The target was the ferredoxin subunit of a bacterial biphenyl dioxygenase. Its site consisted mostly of loops rich in histidine, proline and nonpolar residues, with a few neighbouring strand positions.

Target sequence: MALLTVAHVSELSPGEARAVEVGGRAIALFRREEGWYAIDNTCPHRGCPLAEGEVEKFLVTCPCHGSQFDIRTGAVVMPPALAPVRPYRVVVQGEDVQIEVP

Starting antibody Fv: VH: QVQLVQSGAEVKKPGASVKVSCKAFGYTFTDYLIHWVRQAPGQGLEWVGWIFLIDGVSRYAQKFQGRVTMTRDTSISTAYMELSRLRSDDTAVYYCARQRLKKPYYFDSWGQGTMVTVSS VL: DIQMTQSPSSVSASVGDRVTIACQASQYIIDFVNWYQQRPGKAPQLLIYKADKLKSGVPSRFSGSGSGTDFTLTINSLQPEDFATYYCQQIYGLLFTFGGGTKLEIK

Folding the sequences together gives this model.
């Protein structure tokens, strides 16, 4: 497991998300009022980018076919996606936003 | 107008199979999930499963695993539910229902129901 | 599968009464609960979605509340057309479940 810097805290405001590539993985990074979350960016249904999905509370909606995931755990909460996405630990050190990847 | 029209009543013997159809009108068929729900006489609603109409992916309630298959034919906007190894306690009205792939999520249109009677 | 325990199974009430129907989920499901009304011989019809949101065209005497595991449908000032069977439905995850139903009968 390694912590890799993917952003500066000033680069996203609360409510914003973006796709980052880290450790050979496409990851959706979400900034919320209470903190940061990260999950796989690739929806397991058809591969659509979850960083482009609408977020309400802790739920991201895949922009293509409406699958929903809990951004804290990666659990699928609305089909048609059949599998969860991987969650990643986010650590803020100073001004650096870091993601822990294998 | 959105409408789901189901096939007619069926009478079957124990051990047989039944295939119920649900034809969609008035909307883009493939942009939805189709759910199947049954109701035995005098009993409550029982969810059977869903099918995603673009790729045919489906999930079934545990009780029906191994006996139910949901399919679709997108060229005629029709979903199907097939139930095998029928028993007398499979006697029920079988409904199809539509769910949008985007919020809000609920069954927004129901078929008229198909009575399936299983008797010796 | 997530279980939905609905109570009571039946209730007798008069026009003008207030009725409360409860559902309890076997696990936390946020607000992923819908409520349906079913009249004899008819397909169910949606009343409430997302625990507390009234479907367009449904009378305001119907209301929903709850979150997590405990959910309630309330009907204020019953009307003759409200005597029907009511079902909660959970839609959390991949497998959906209905409650056992509540038959509302005229007293």
């Amino acid at each position: 497991m390694a912590l890799l810097t993917v952003a500066h805290v000033s680069e996203l405001s609360p409510g914003e998300a973006r796709a980052v590539e880290v450790g050979g993985r496409a990851i959706a990074l979400f900034r919320r009022e209470e903190g940061w979350y990260a999950i796989d960016n690739t929806c397991p249904h058809r591969g659509c980018p979850l960083a482009e999905g609408e977020v309400e509370k802790f739920l991201v909606t895949c922009p293509c076919h409406g699958s929903q995931f809990d951004i804290r755990t990666g659990a699928v909460v609305m089909p048609p996606a059949l599998a969860p996405v991987r969650p990643y630990r986010v650590v803020v050190q100073g001004e650096d936003v870091q993601i822990e990847v294998p | 107008q959105v409408q789901l029209v189901q096939s007619g009543a069926e009478v079957k013997k124990p051990g047989a199979s039944v295939k119920v159809s649900c034809k969609a009108f008035g909307y883009t068929f493939t942009d939805y999930l189709i759910h199947w729900v049954r109701q035995a006489p005098g009993q409550g609603l029982e969810w059977v499963g869903w099918i995603f109409l673009i790729d045919g992916v489906s999930r079934y309630a545990q009780k029906f695993q191994g006996r139910v298959t949901m399919t679709r034919d997108t060229s005629i906007s029709t979903a199907y539910m097939e139930l095998s190894r029928l028993r007398s306690d499979d006697t029920a009205v079988y409904y199809c229902a539509r769910q949008r792939l985007k919020k809000p999520y609920y069954f927004d249109s129901w078929g008229q129901g198909t009575m399936v009677t299983v008797s010796s | 599968d997530i279980q939905m325990t609905q109570s009571p199974s039946s209730v007798s009430a008069s026009v003008g009464d207030r009725v409360t129907i409860a559902c309890q989920a076997s696990q936390y499901i946020i607000d992923f609960v819908n409520w349906y009304q079913q009249r004899p011989g008819k397909a169910p019809q949606l009343l409430i979605y997302k625990a507390d949101k009234l479907k367009s065209g449904v009378p305001s005497r119907f209301s929903g509340s709850g979150s997590g595991t405990d959910f309630t449908l309330t009907i204020n000032s019953l009307q003759p057309e409200d005597f029907a069977t009511y079902y909660c439905q959970q839609i959390y995850g991949l497998l959906f479940t209905f409650g056992g139903g509540t038959k509302l009968e005229i007293k």

All structures and outcomes were inferred from a predictive model, not measured. Numbering runs sequentially along each chain; binder residues carry VH or VL, and unprefixed residues are the target's.

The first candidate was VH Leu33→Phe + VH Leu101→Ala, replacing leucines that lay against Pro79 and His65, respectively. Relative to the start, it raised predicted affinity and became the working design. The phenylalanine reached Pro80 as well as Pro79, while the alanine only grazed His65 and Gly66. VH Lys102 and VH Pro104 gained contacts, though a salt bridge to Glu56 was lost. Better proline coverage or a resettled CDR-H3 could explain the gain.

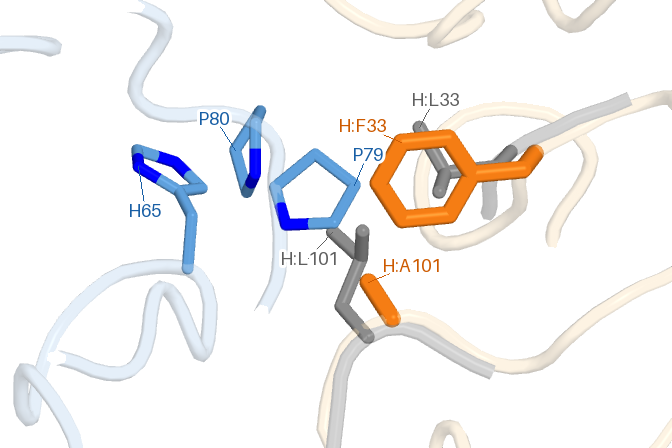
VH Leu33→Phe + VH Leu101→Ala near His65, Pro79 and Pro80, with old side chains gray, new ones orange and target residues blue. In every panel, a dashed line is a polar contact in that particular model; the discussion ignores those that don't recur across predictions.

In VL Phe32→Tyr + VL Tyr92→Thr, both old residues had touched Val77, the phenylalanine also meeting Leu59 and Met78. Modelled binding was better than the working design's, and both swaps were kept. VL Tyr32 left Leu59 and hydrogen-bonded to Gln68, while the threonine just brushed Val77. The added hydroxyl plausibly supplied a polar anchor beside the nonpolar patch.

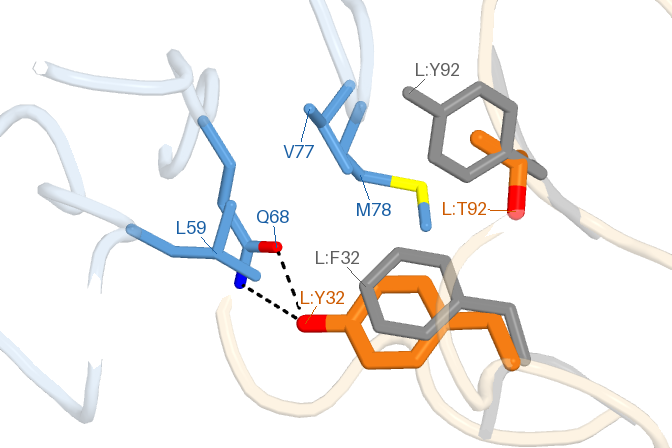
VL Phe32→Tyr + VL Tyr92→Thr with Leu59, Gln68, Val77 and Met78.

VH Phe33→Leu + VH Lys102→Gly replaced the ring on Pro79 and Pro80 and a lysine that touched His65 and bonded to the Pro63 and Cos64-containing backbone. Of the two designs, the working design was the better predicted binder. Leucine missed Pro80 and glycine made little contact, so lost packing at either position may have been responsible.

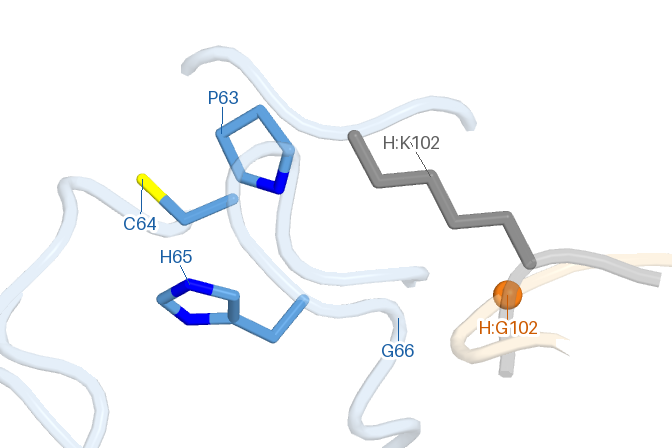
VH Lys102→Gly beside Pro63, Cys64, His65 and Gly66.

VH Phe33→Asn + VL Thr92→Ser changed the same ring and the threonine at the edge of Val77. This candidate was predicted to perform far worse than the working design. The model could not place it reliably, though a small polar amide would presumably cover prolines poorly.

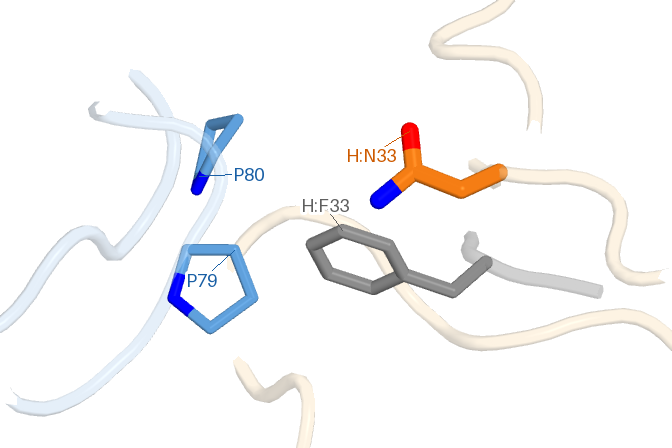
VH Phe33→Asn with Pro79 and Pro80.

VH Tyr106→Gly + VL Leu94→Thr replaced a tyrosine without lasting target contact and a leucine on Pro79 and Leu82. The computed verdict was an improved binder, which became the working design. Threonine kept those contacts and added Val76, and VH Trp50 regained Pro80, although VH Lys102 lost its backbone bonds. The glycine remained off the target. The compact threonine may have fitted better, or glycine may have eased CDR-H3 indirectly.

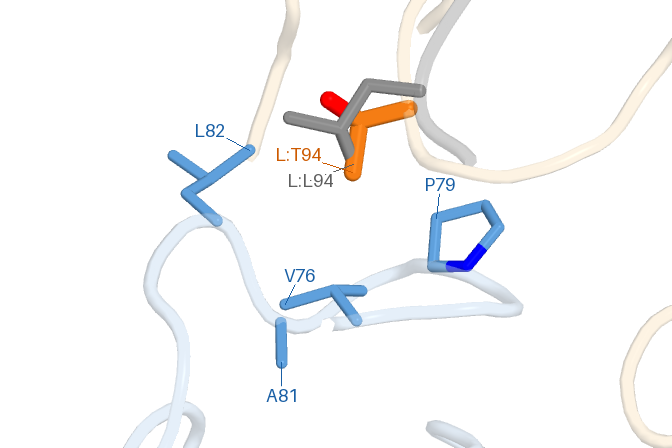
VL Leu94→Thr among Val76, Pro79, Ala81 and Leu82.

In VH Lys103→Arg + VL Tyr32→Phe, the lysine had grazed Met78, and the tyrosine had bonded to Gln68 while covering Val77 and Met78. This form fared worse than the working design in the prediction. Arginine stayed peripheral, and phenylalanine kept the packing without the hydrogen bond, which suggested that the hydroxyl mattered.

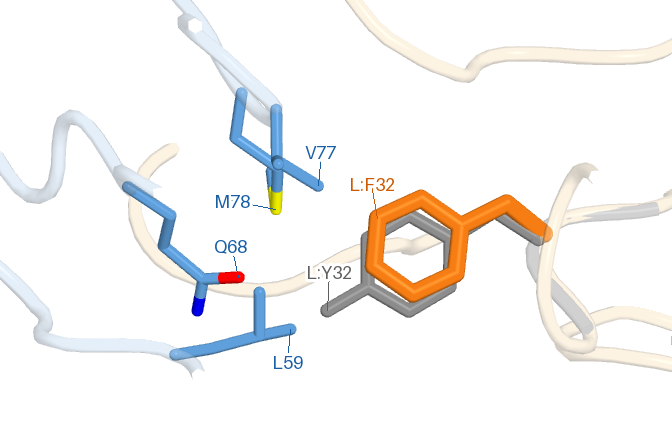
VL Tyr32→Phe with Leu59, Gln68, Val77 and Met78.

VH Lys102→Arg + VL Tyr32→Leu altered that tyrosine and the lysine resting on His65 and Gly66. Against the working design, it lowered expected affinity. Arginine added bonds to the Pro63 and Cys64 backbone, but leucine gave up Gln68 and Met78 and scarcely reached Val77, probably the larger effect.

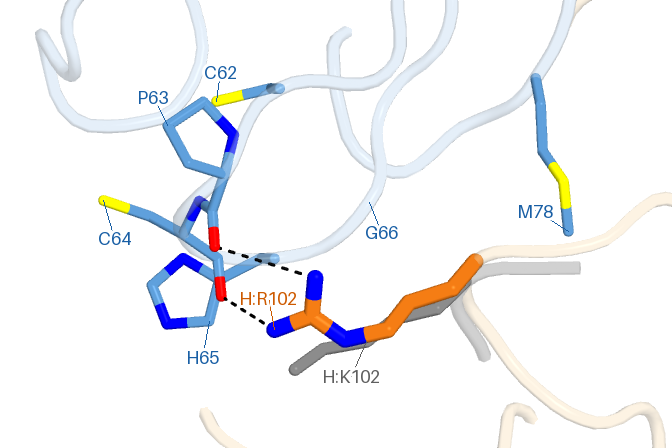
VH Lys102→Arg near Pro63, Cys64, His65 and Gly66.

VH Lys103→Pro + VL Tyr32→Leu replaced the lysine near Met78 and, again, the partner of Gln68. Predicted binding was far worse than the working design's. Leucine made only glancing contacts, proline had no steady one, and VH Lys102 and VH Pro104 lost their packing. Proline's constrained backbone may have distorted CDR-H3, compounding the loss of the ring.

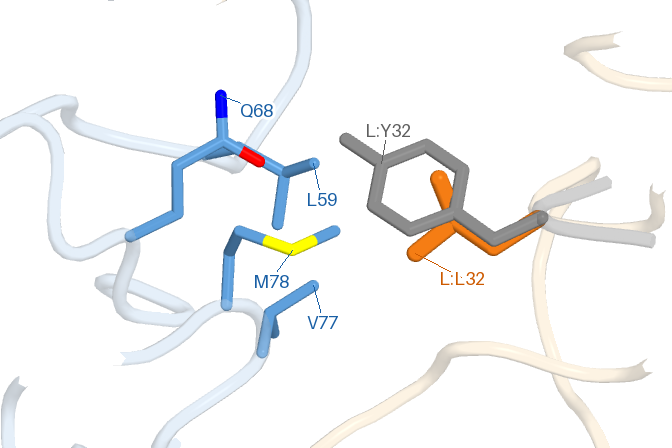
VL Tyr32→Leu with Leu59, Gln68, Val77 and Met78.

In VH Ser58→Tyr + VH Lys102→Phe, the serine had skimmed Leu82 and the lysine had lain along His65 and Gly66. Neither this candidate nor the working design was the better predicted binder, so the latter stayed. Tyrosine remained marginal, while phenylalanine spread from Pro63 to Gly66, apparently without net benefit.

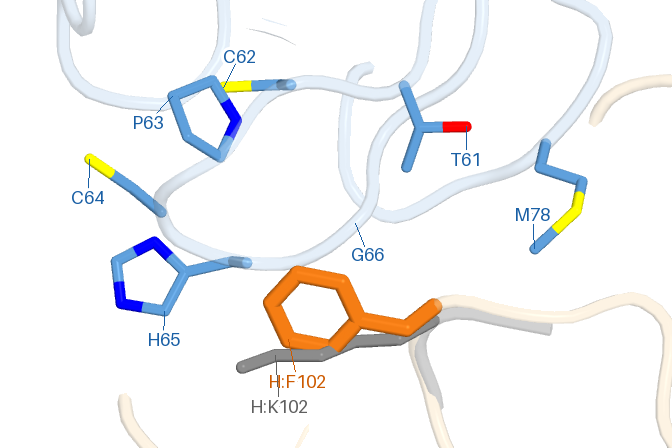
VH Lys102→Phe along Pro63, Cys64, His65 and Gly66.

VH Phe52→Gln + VH Ser58→Phe changed that serine and a ring set among His45, His65 and Pro80. It performed far worse than the working design in the model. Glutamine hydrogen-bonded to His45 and retained Pro80 but lost His65. Since VH position 58 remained marginal and had already accepted a ring, lost aromatic packing against the histidines was the likelier cause.

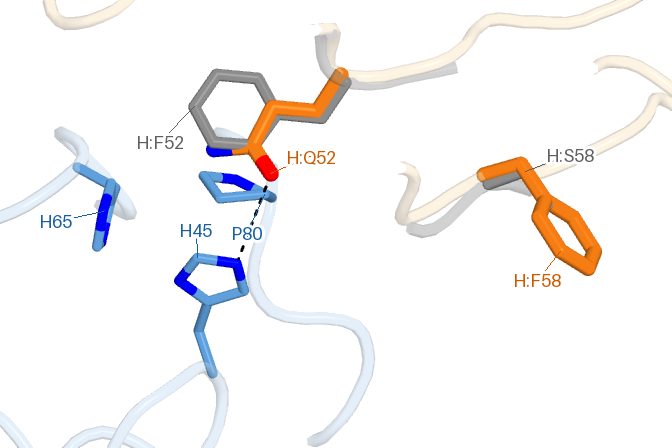
VH Phe52→Gln + VH Ser58→Phe with His45, His65 and Pro80.

VH Phe33→Trp + VL Thr92→Asp replaced the ring on the prolines and the threonine bordering Val77. The prediction was a greatly impaired binder relative to the working design. Both new residues kept the old contacts, but VH Pro104 and VL Tyr32 came off Met78. Either the indole's bulk or a charge beside nonpolar Val77 could have disturbed the fit.

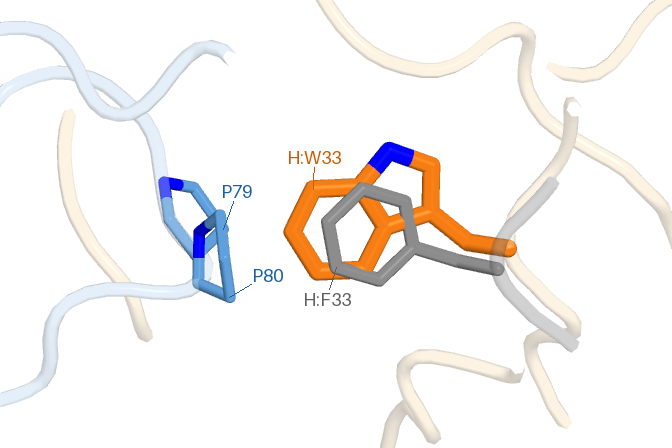
VH Phe33→Trp against Pro79 and Pro80.

In VH Ile54→Glu + VL Tyr32→Phe, the isoleucine had brushed His65 and the tyrosine had held Gln68. This form was expected to bind less well than the working design. Glutamate approached Arg46 without forming a salt bridge, and phenylalanine gained Leu59 but lost Gln68, again implicating the hydroxyl.

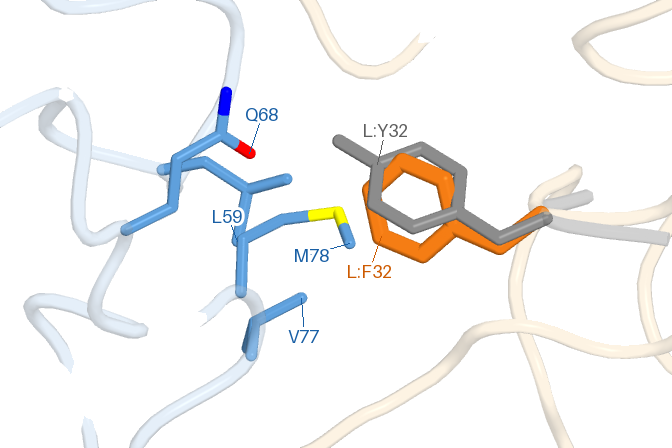
VL Tyr32→Phe beside Leu59, Gln68, Val77 and Met78.

VH Phe33→Tyr + VH Lys102→Tyr changed the residues covering the proline pair and the His65–Gly66 stretch. Computed affinity fell below the working design's. VH Tyr33 bonded to the Pro79 backbone but left Pro80, and VH Tyr102 touched only His65. The new bond seemingly did not repay the lost packing.

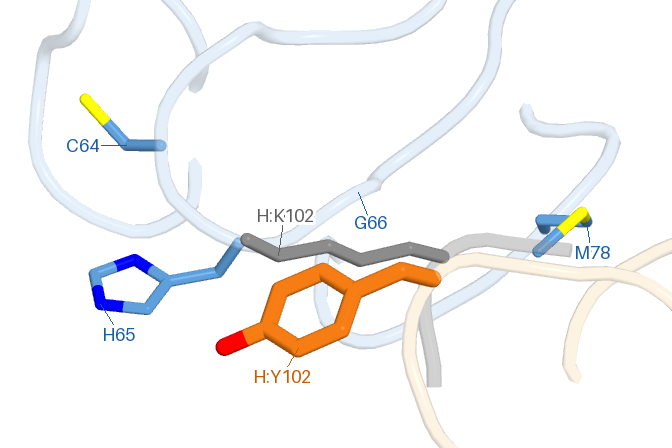
VH Lys102→Tyr near Cys64, His65, Gly66 and Met78.

VH Trp50→Phe + VH Ser58→Phe replaced an indole spanning Pro79, Pro80 and Leu82, and the serine near Leu82. Predicted binding was on par with the working design, which was retained. VH Phe50 reached only Pro79 and VH Phe58 stayed peripheral, but VH Val57 picked up Pro80, perhaps compensating.

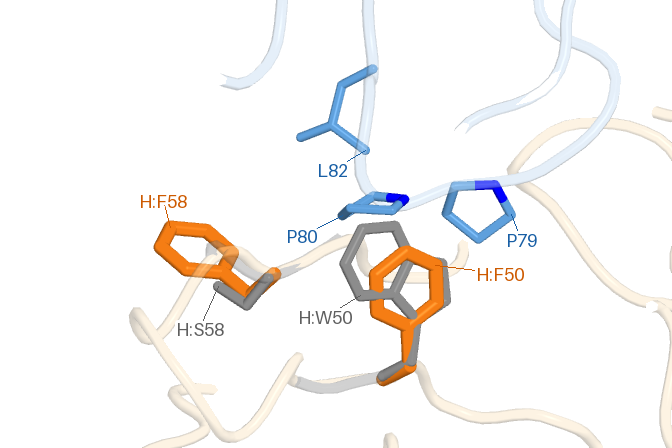
VH Trp50→Phe + VH Ser58→Phe with Pro79, Pro80 and Leu82.

In VH Gln99→Phe + VH Lys103→Pro, the glutamine had made no consistent contact and the lysine had grazed Met78. Of the two designs, the model preferred the working design. Phenylalanine met Met78, but VH Lys102 and VH Pro104 disengaged as they had with this proline before, again suggesting an altered loop.

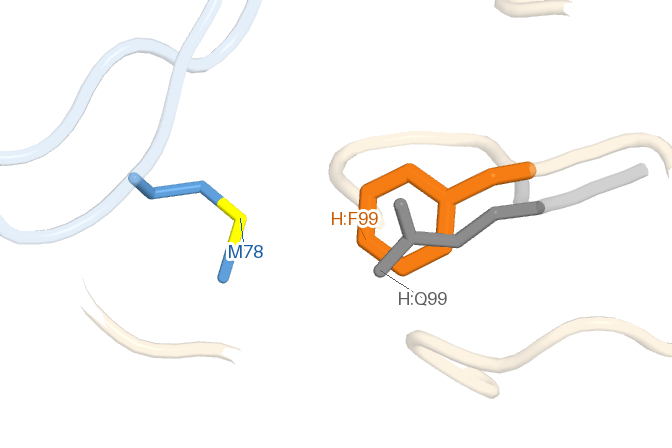
VH Gln99→Phe beside Met78.

VH Trp50→Arg + VH Ser58→Thr changed the indole over the prolines and Leu82, along with the nearby serine. Its predicted performance was far below the working design's. No dependable bound structure emerged, but placing a charge on that nonpolar surface was a plausible cause.

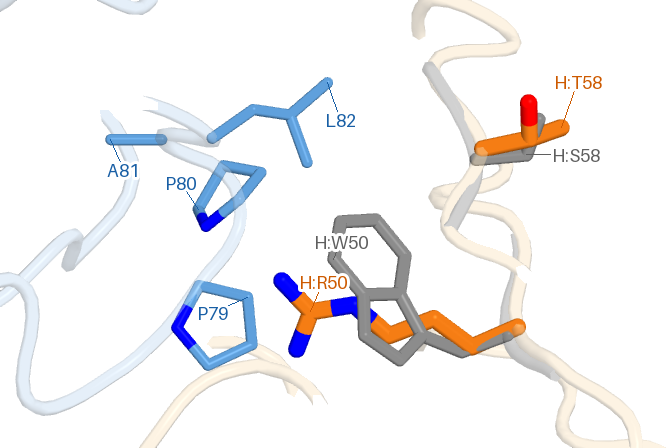
VH Trp50→Arg + VH Ser58→Thr, laid onto the earlier design's pose, with Pro79, Pro80, Ala81 and Leu82.

VH Ile54→Tyr + VH Ser58→Trp replaced residues in light contact with His65 and Leu82, respectively. The computed verdict was an equivalent binder, leaving the working design unchanged. Tyrosine settled against His65 and tryptophan hardly met Leu82, consistent with roomy positions at the rim.

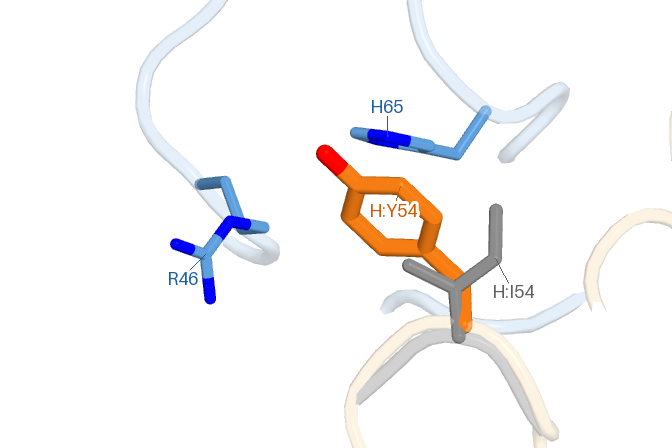
VH Ile54→Tyr near Arg46 and His65.

The best design overall was the fifth candidate, predicted to bind far better than the start and with a confidently modelled interface. It carried VH Leu33→Phe + VH Leu101→Ala + VH Tyr106→Gly + VL Phe32→Tyr + VL Tyr92→Thr + VL Leu94→Thr.

Final sequence: VH: QVQLVQSGAEVKKPGASVKVSCKAFGYTFTDYFIHWVRQAPGQGLEWVGWIFLIDGVSRYAQKFQGRVTMTRDTSISTAYMELSRLRSDDTAVYYCARQRAKKPYGFDSWGQGTMVTVSS VL: DIQMTQSPSSVSASVGDRVTIACQASQYIIDYVNWYQQRPGKAPQLLIYKADKLKSGVPSRFSGSGSGTDFTLTINSLQPEDFATYYCQQITGTLFTFGGGTKLEIK

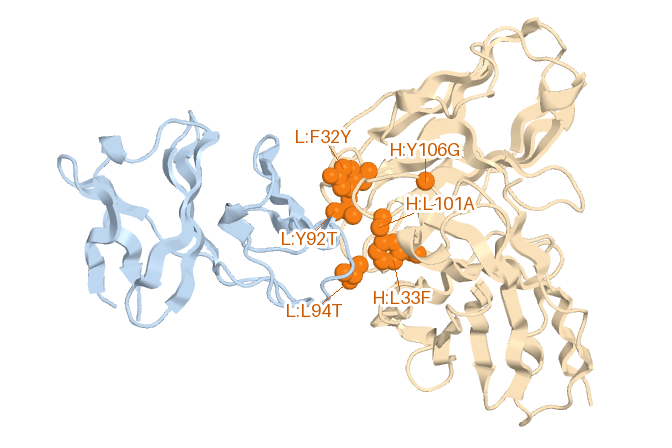
The final complex, with the target pale blue, the binder pale orange and side chains that differ from the start as orange spheres.

Because swaps came in pairs, preferences at single positions remained inferences. The predictions favored aromatic cover for the target's prolines and histidines: phenylalanine at VH 33 and VH 52, and tryptophan or phenylalanine at VH 50. They also favored tyrosine at VL 32, with its ring on Val77 and Met78 and its hydroxyl bonded to Gln68. Smaller residues at VH 101, VH 106, VL 92 and VL 94 accompanied the gains. VH Asp55, paired with His45 and Arg46, and VL Gly93, bonded to the Val77 backbone, supplied polar contacts but were never varied.

Extra bulk at VH 54 and VH 58, or phenylalanine at VH 102, brought no predicted advantage. The predictions disfavored candidates that replaced VH Phe33 or VL Tyr32, even with another aromatic, put arginine at VH 50 or glutamine at VH 52, or introduced proline at VH 103.